# Shaping a minibinder against a Marivirga DUF6922 protein

A phenylalanine on one of the target's helices marked the middle of this binding site, with a tyrosine a turn away and polar and charged residues around them. The target was a DUF6922 domain-containing protein from Marivirga, possibly just one domain of it, and the binder was a helical miniprotein of 83 residues.

Target sequence: MKSLLSKLSKHLFWDVEVEKINPDTHASFIIERVLKKGTLQDFNVLNQIFSSEQTISIVKNLKHLDPKTANFAHIYFDIPKNEMKCYTKNQSQVKHWIY

Starting binder: MSKKQKKIQKFIEKFEKVAKKYKEKKGGGDDDDDDDDDFQLLKLLFSDDDDNDEIVEIIRRIYGDFAEEILEVFKKMKEIIKS

Here is the predicted structure of the unmutated complex.
Amino acid sequence: MKSLLSKLSKHLFWDVEVEKINPDTHASFIIERVLKKGTLQDFNVLNQIFSSEQTISIVKNLKHLDPKTANFAHIYFDIPKNEMKCYTKNQSQVKHWIY
Amino acid sequence: MSKKQKKIQKFIEKFEKVAKKYKEKKGGGDDDDDDDDDFQLLKLLFSDDDDNDEIVEIIRRIYGDFAEEILEVFKKMKEIIKS
């Protein structure tokens, strides 16, 4: 994990101490930064660091993604828009659909 | 993980390889920030559902002699995205 993290662009992590990285907390931070500001190489490294399932869980809970990044994640990870917080503002309609 | 995601990922890796060949021919890419453009182009392909020539023109402008190889990769990805 730590050696793969060193392959990510330094500009993403200039402001953090690598030795204090916590997978539960910093996974969301890492994934969001790579999706928003990373290079294509960073995205491919991200997919080696985290399982698809872990990335999907975090992406669902991201509240703010620009439209192009949100749609990329929707398609690439095969996540329904109604399961992504960045798309949903009305939880009652989504819950009604589930029933 | 899904078959669709796996297929898309293989073409993303092919795109990255061709873009790297372009950067090597260009002399290491020291005056362009093509890595950021590559991911932005990929996002544009995914989010822009028009079938017009806009993304084609952008790719030809950026990648020169390598544009047609990249366009073939993007065509195959678009087929998967729309399937």
């Amino acid at each position: 994990m730590k050696s793969l993290l060193s392959k990510l662009s330094k500009h993403l992590f200039w402001d953090v101490e690598v030795e204090k990285i916590n997978p539960d907390t910093h996974a969301s931070f890492i994934i969001e930064r790579v999706l928003k500001k990373g290079t294509l190489q960073d995205f491919n490294v991200l997919n080696q660091i985290f399982s698809s399932e872990q990335t999907i869980s975090i992406v669902k809970n991201l509240k703010h993604l620009d439209p192009k990044t949100a749609n990329f994640a929707h398609i690439y990870f095969d996540i329904p828009k109604n399961e992504m917080k960045c798309y949903t503002k009305n939880q009652s309609q989504v819950k009604h659909w589930i029933y | 993980m899904s078959k669709k995601q796996k297929k898309i990922q293989k073409f993303i890796e092919k795109f990255e390889k061709v873009a790297k060949k372009y950067k090597e021919k260009k002399g290491g890419g020291d005056d362009d920030d093509d890595d950021d453009d590559d991911f932005q182009l990929l996002k544009l392909l995914f989010s822009d559902d028009d079938d017009n020539d806009e993304i084609v023109e952008i790719i030809r402008r950026i990648y020169g002699d390598f544009a047609e190889e990249i366009l073939e990769v993007f065509k195959k990805m678009k087929e998967i995205i729309k399937s």

All structures and binding outcomes here came from computation, and none was measured. Each trial was built on and compared with the reference, the best design up to that point. Target residues are labelled as such, and all others belong to the binder.

## Trial 1: Q9L/D36I

Q9, on helix 1, hydrogen-bonded to target N44 and Y76, while D36 on helix 2 only grazed target G38 and T39. The variant ranked lower than the starting design and was dropped. L9 still lay against target Y76 but could make neither bond, and I36 found no lasting partner. A wholly nonpolar side chain may have suited position 9 poorly, though the two mutations were not separated.

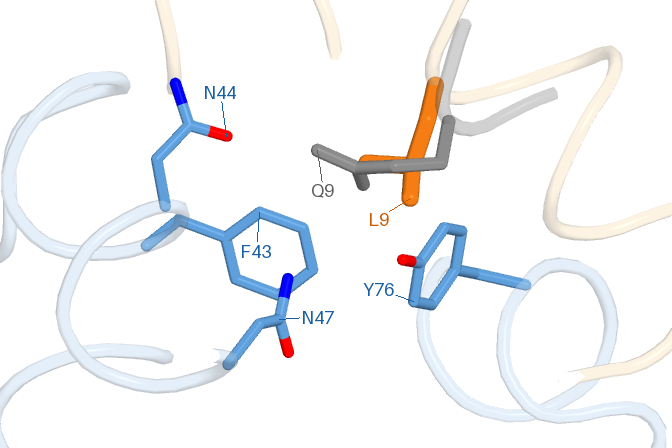
Q9L, with the old side chain in gray, the new one in orange, and target F43, N44, N47 and Y76 in blue. These views use one predicted model apiece and draw its polar contacts as dashes; some don't hold up in repeat predictions, and the text doesn't count them.

## Trial 2: D38V/K43H

On helix 2, D38 rested against target L40. K43 stretched across target T69 and F72, hydrogen-bonding to that threonine and to the backbone of target L35. Predicted affinity was lower, so the reference stood. V38 kept its contact, and H43 kept the backbone bond and target F72, but it left target T69 for K68. A short, rigid ring probably filled this stretch less well than a long, flexible chain.

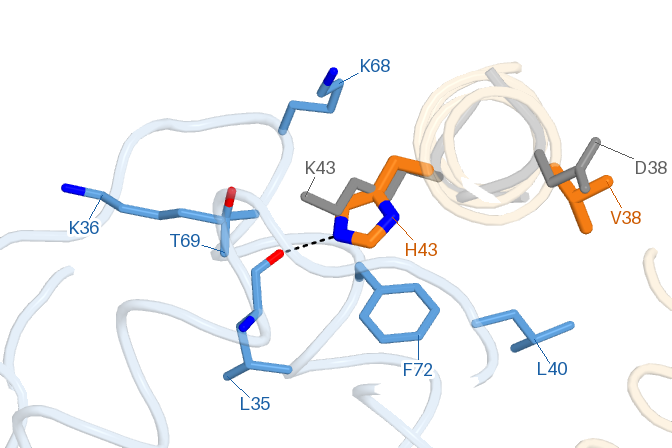
K43H and D38V among target L35, K36, L40, K68, T69 and F72.

## Trial 3: E16P/D38A/F46N

E16 on helix 1 hydrogen-bonded to target N44 and, like D38, touched target L40. F46 on helix 2 nestled among target F72, I75 and Y76, with a backbone hydrogen bond to target N71. This variant scored far below the reference and was discarded. It could not be placed reliably on the target, leaving no contacts to interpret. Proline may have distorted helix 1, and asparagine was probably a poor match for a hydrophobic patch.

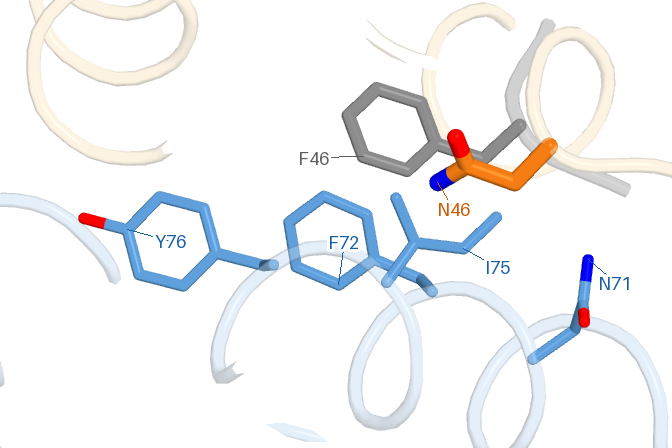
F46N with target N71, F72, I75 and Y76.

## Trial 4: I12W/F39D

I12 on helix 1 touched target L40 and Y76, and F39 on helix 2 lay against target T39, L40, F43 and F72. The pair came out far behind in the prediction and was not kept. The binder shifted, with W12 taking over the surface F39 had covered and D39 making no stable contact. F15 and E16 also lost target L40. Likely a carboxylate was unwelcome on this greasy surface, and tryptophan could fill the vacancy only by displacing helix 1.

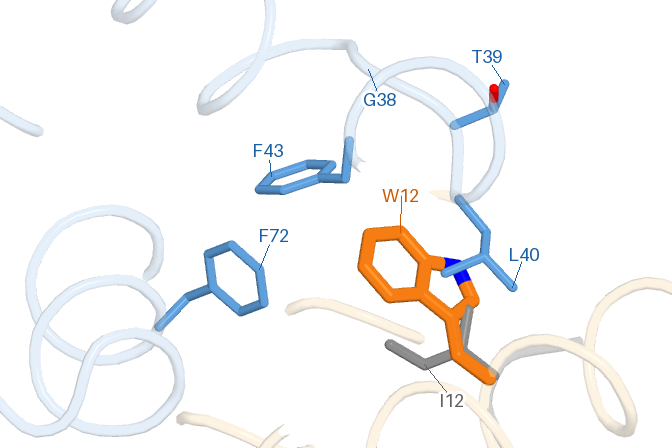
I12W near target G38, T39, L40, F43 and F72, with the old binder superposed on the new pose.

## Trial 5: Q9H/L44F

Q9 bridged target N44 and Y76, whereas L44 on helix 2 just brushed target K68. The result was inferior by the score, leaving the reference in place. H9 bonded only to target Y76, F44 leaned on target K68, and F46 lost touch with target Y76. The added ring may have nudged helix 2 without offering the lysine an opposite charge, but either mutation could have been responsible.

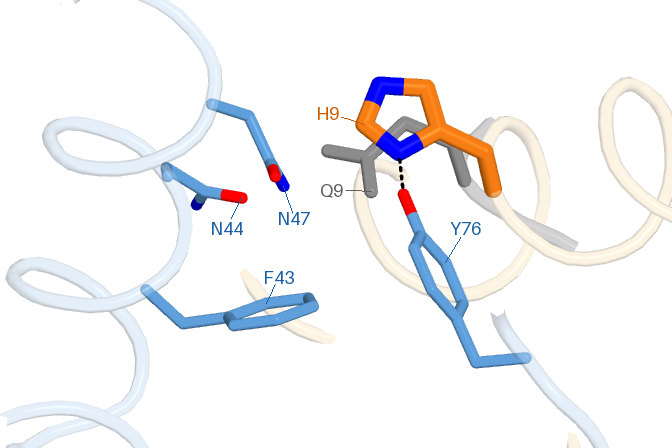
Q9H beside target F43, N44, N47 and Y76.

## Trial 6: F39L/K43M

F39 covered the hydrophobic center, including target F43 and F72, and K43 hydrogen-bonded to target T69 and the target L35 backbone. Predicted affinity was essentially unchanged, and the reference was retained. L39 gave up target F72 but still reached target L40 and F43. M43 lay along target L35, K68, T69 and F72 without the lysine's bonds, while K4 gained a salt bridge to target D78. Hydrophobic side chains of suitable reach apparently served at both positions, perhaps helped by that bridge.

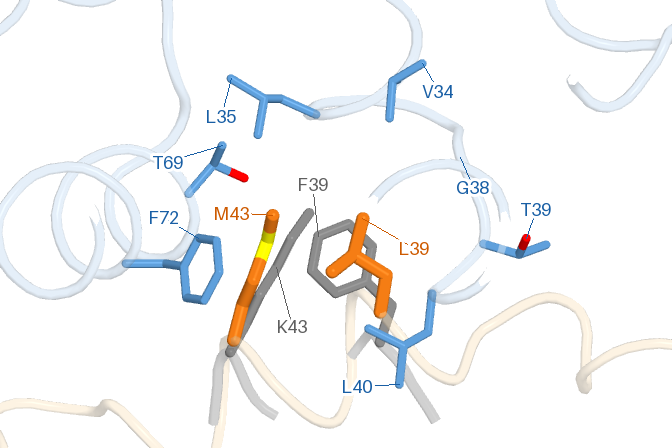
F39L and K43M with target V34, L35, G38, T39, L40, T69 and F72.

## Trial 7: I12S/F46M

I12 and F46 met target Y76 from different helices, with F46 also covering target F72 and I75. The variant scored below the reference and was set aside. In a shifted pose, S12 hydrogen-bonded to target N44 and Q9 lost its bonds. Neither new residue reached target Y76, and M46 lacked the backbone bond to target N71. Uncovering the tyrosine was a plausible cost.

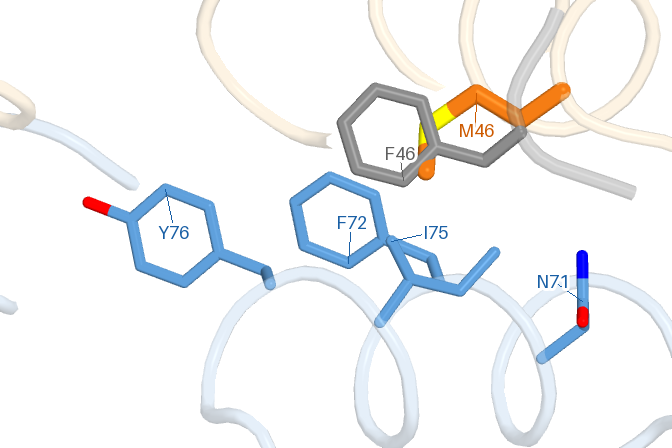
F46M alongside target N71, F72, I75 and Y76.

## Trial 8: F46E/S47T

F46 filled the patch formed by target F72, I75 and Y76, while its neighbor S47 skimmed target K68 and N71. This pair ranked lower and went no further. E46 held on only to target F72, and T47 made just a glancing contact with target N71. Trading a broad ring for a charge on a nonpolar surface seemed the likelier cause.

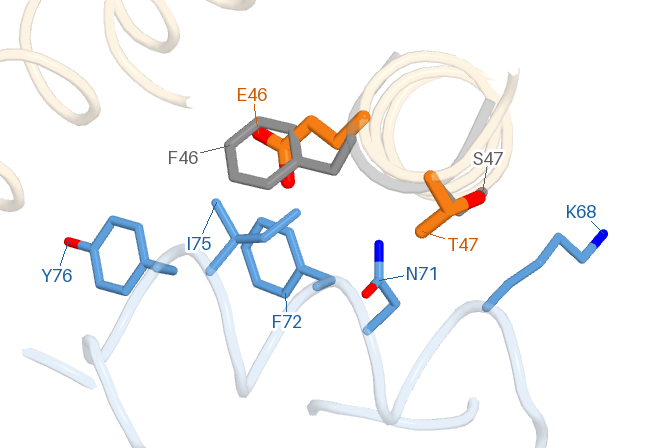
F46E and S47T facing target K68, N71, F72, I75 and Y76.

## Trial 9: I12L/F46L

I12 spanned target L40 and Y76, and the ring of F46 spread over target F72, I75 and Y76. With leucine at both positions, predicted affinity was lower, and the reference stayed. L12 touched only target Y76. L46 preserved the backbone bond, but its side chain reached only target F72. Hydrophobicity alone was apparently insufficient, with size and shape also mattering.

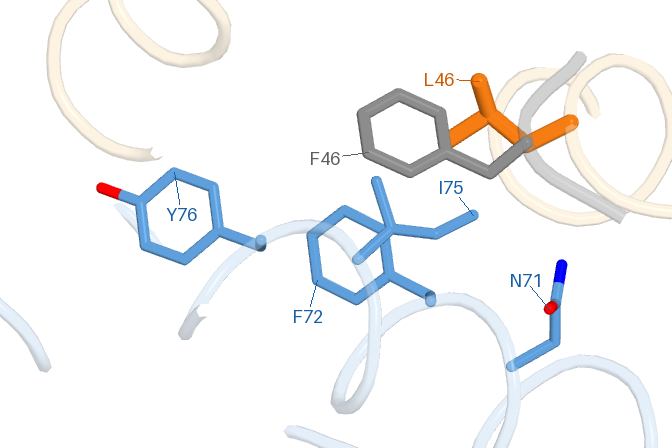
F46L next to target N71, F72, I75 and Y76.

## Trial 10: Q9F/I12M

Q9 and I12, a turn apart, both touched target Y76, with Q9 also hydrogen-bonding to it and to target N44. The variant came out behind in the prediction and was dropped. F9 lay against both former partners without bonding, and M12 reached target F43, F72 and Y76. K43 meanwhile lost target F72, and Q5 its bond to target S52. The new packing may not have repaid what it displaced.

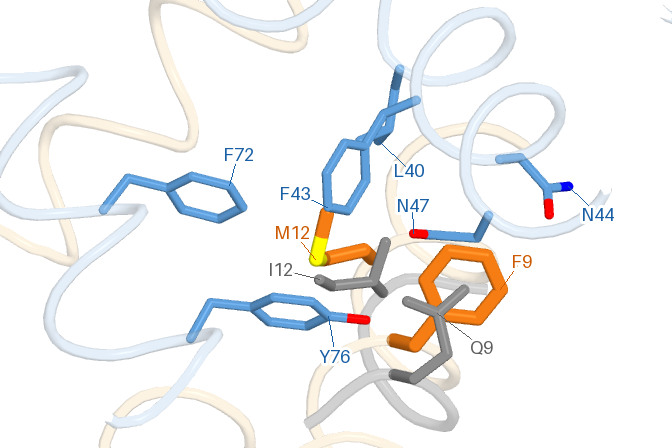
I12M and Q9F amid target L40, F43, N44, N47, F72 and Y76.

## Trial 11: Q5T/I12N

Q5, early in helix 1, hydrogen-bonded to target S52 and joined I12 in covering target Y76. By the score this design was inferior, and it was not carried forward. T5 bonded to the target Y76 backbone, and N12 made a backbone hydrogen bond with target N44. However, N12 no longer touched the tyrosine, and Q9 lost its bonds. As with serine, a polar residue at position 12 seemed to unsettle the contacts around that ring.

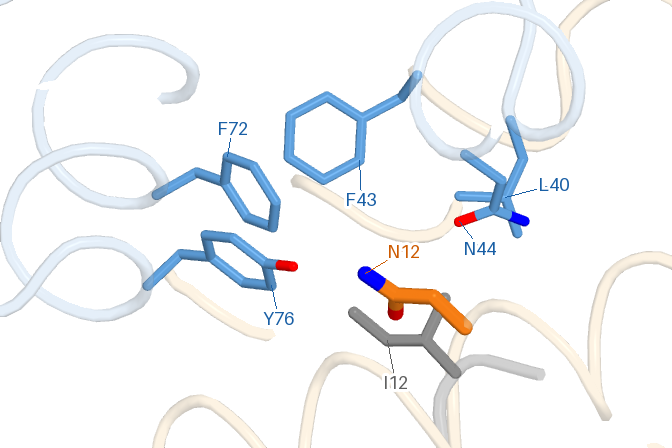
I12N with target L40, F43, N44, F72 and Y76.

## Trial 12: I8L/D35Q

I8 on helix 1 touched target Y76, and D35 on helix 2 touched target T39. The variant ranked higher and became the reference, carrying both mutations forward. L8 stayed on the tyrosine, while Q35 had no persistent partner. Q9 gained a hydrogen bond to target N47, D36 took over target T39, and I12 lost target L40. Leucine may have seated helix 1 more comfortably, but the contacts did not clearly explain the gain.

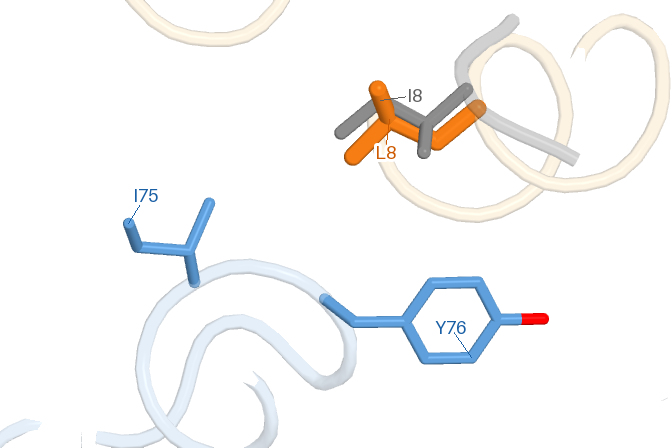
I8L beside target I75 and Y76.

## Trial 13: Q9V/F39N/F46M

Q9 now hydrogen-bonded to target N44, N47 and Y76, while F39 and F46 flanked target F72. Predicted affinity was far lower, and none of these mutations was kept. No trustworthy arrangement of the complex emerged. Removing both aromatic rings, one for a small polar group, probably stripped away too much of the interface's hydrophobic core.

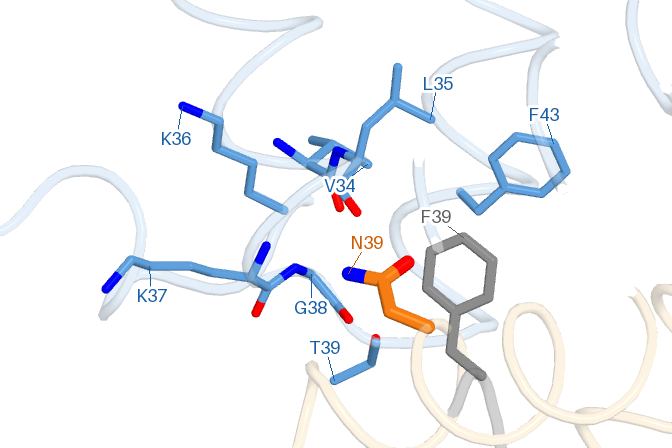
F39N, with the variant laid onto the earlier design's pose, near target V34, L35, K36, K37, G38, T39 and F43.

## Trial 14: F11L/L44D

F11 on helix 1 had no consistent contact with the target, and L44 scarcely reached target K68. This design scored above the reference and replaced it. L11 remained out of contact, but D44 formed a salt bridge with target K68. I12 also picked up target F43 and F72, and S47 hydrogen-bonded to target N71. Pairing charges at the rim was the most direct explanation, although L11 could have helped by altering the binder's internal packing.

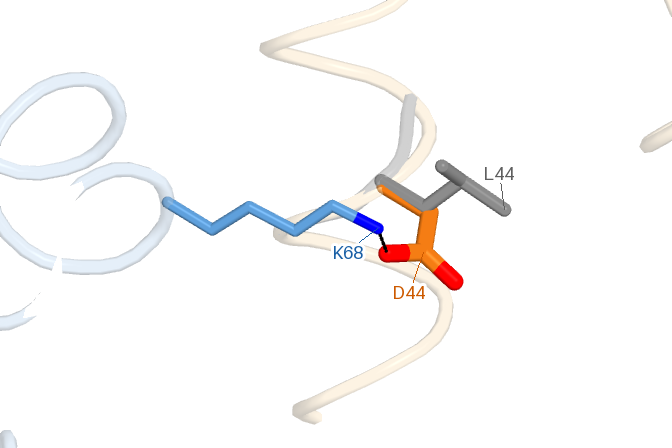
L44D opposite target K68.

## Trial 15: K4N/Q9Y

K4 on helix 1 made only marginal contact with target I75 and D78, and Q9 bonded to target N44, N47 and Y76. The variant ranked about level with the reference, which was retained. N4 had no regular partner, and Y9 rested against target N47 and Y76 without hydrogen bonds. The glutamine's bonds thus appeared dispensable in this background, perhaps because the tyrosine's packing made up for them.

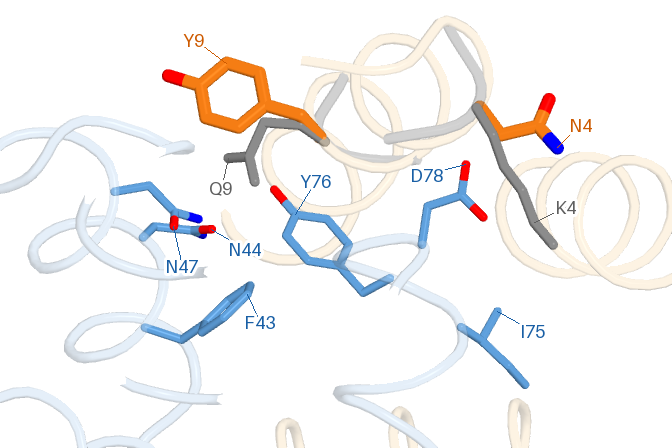
Q9Y and K4N with target F43, N44, N47, I75, Y76 and D78.

## Trial 16: F15Y/D32I/Q40E

F15 on helix 1 lay against target L40. On helix 2, D32 had no settled contact and Q40 lightly touched target K68. The combination came out ahead in the prediction and became the reference. Y15 kept target L40, I32 stayed uninvolved, and E40 joined D44 in salt-bridging target K68. F39 gained target L35 and K43 gained target K68, though S47 lost its bond. The added charge pairing probably helped, but no variant isolated it.

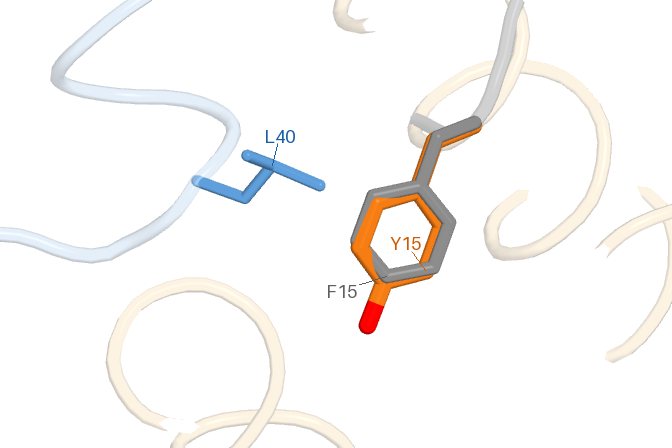
F15Y against target L40.

## The final design

The best design was that of trial 16, which carried I8L/F11L/F15Y/D32I/D35Q/Q40E/L44D. It ranked far higher than the start, and its interface was predicted with confidence.

Final binder: MSKKQKKLQKLIEKYEKVAKKYKEKKGGGDDIDDQDDDFELLKDLFSDDDDNDEIVEIIRRIYGDFAEEILEVFKKMKEIIKS

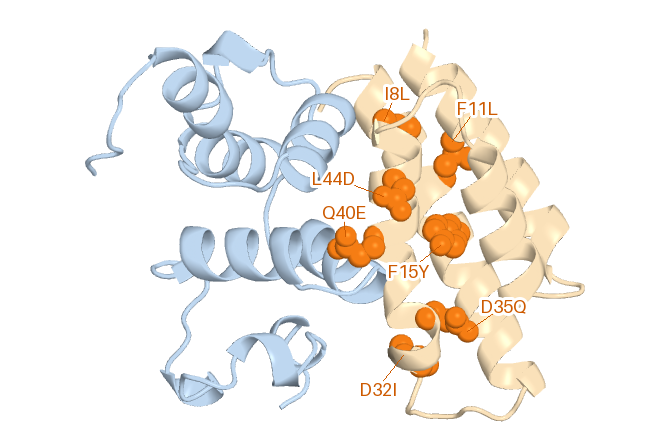
The whole final complex, with the target in pale blue, the binder in pale orange and the side chains that differ from the start as orange spheres.

## What this target wants from a binder

The predictions favored a hydrophobic core over target L40, F43, F72, I75 and Y76, carried by I12, F39 and F46. Every variant that replaced I12 or F46 ranked lower, although each also held other mutations. Position 39 accepted leucine when paired with methionine at 43, a position that seemed to need a long, flexible chain reaching target T69.

Around that core, the favored design covered target Y76 with Q5, L8 and Q9, and target L40 with Y15, E16 and D38. Glutamine or tyrosine served at position 9. At the rim, the predictions favored designs with acidic residues at 40 and 44 facing target K68.

They disfavored designs with polar or charged residues at 12, 39 or 46, a smaller side chain at 46, or proline within helix 1. The predicted gains all came from keeping the core residues and adjusting their surroundings.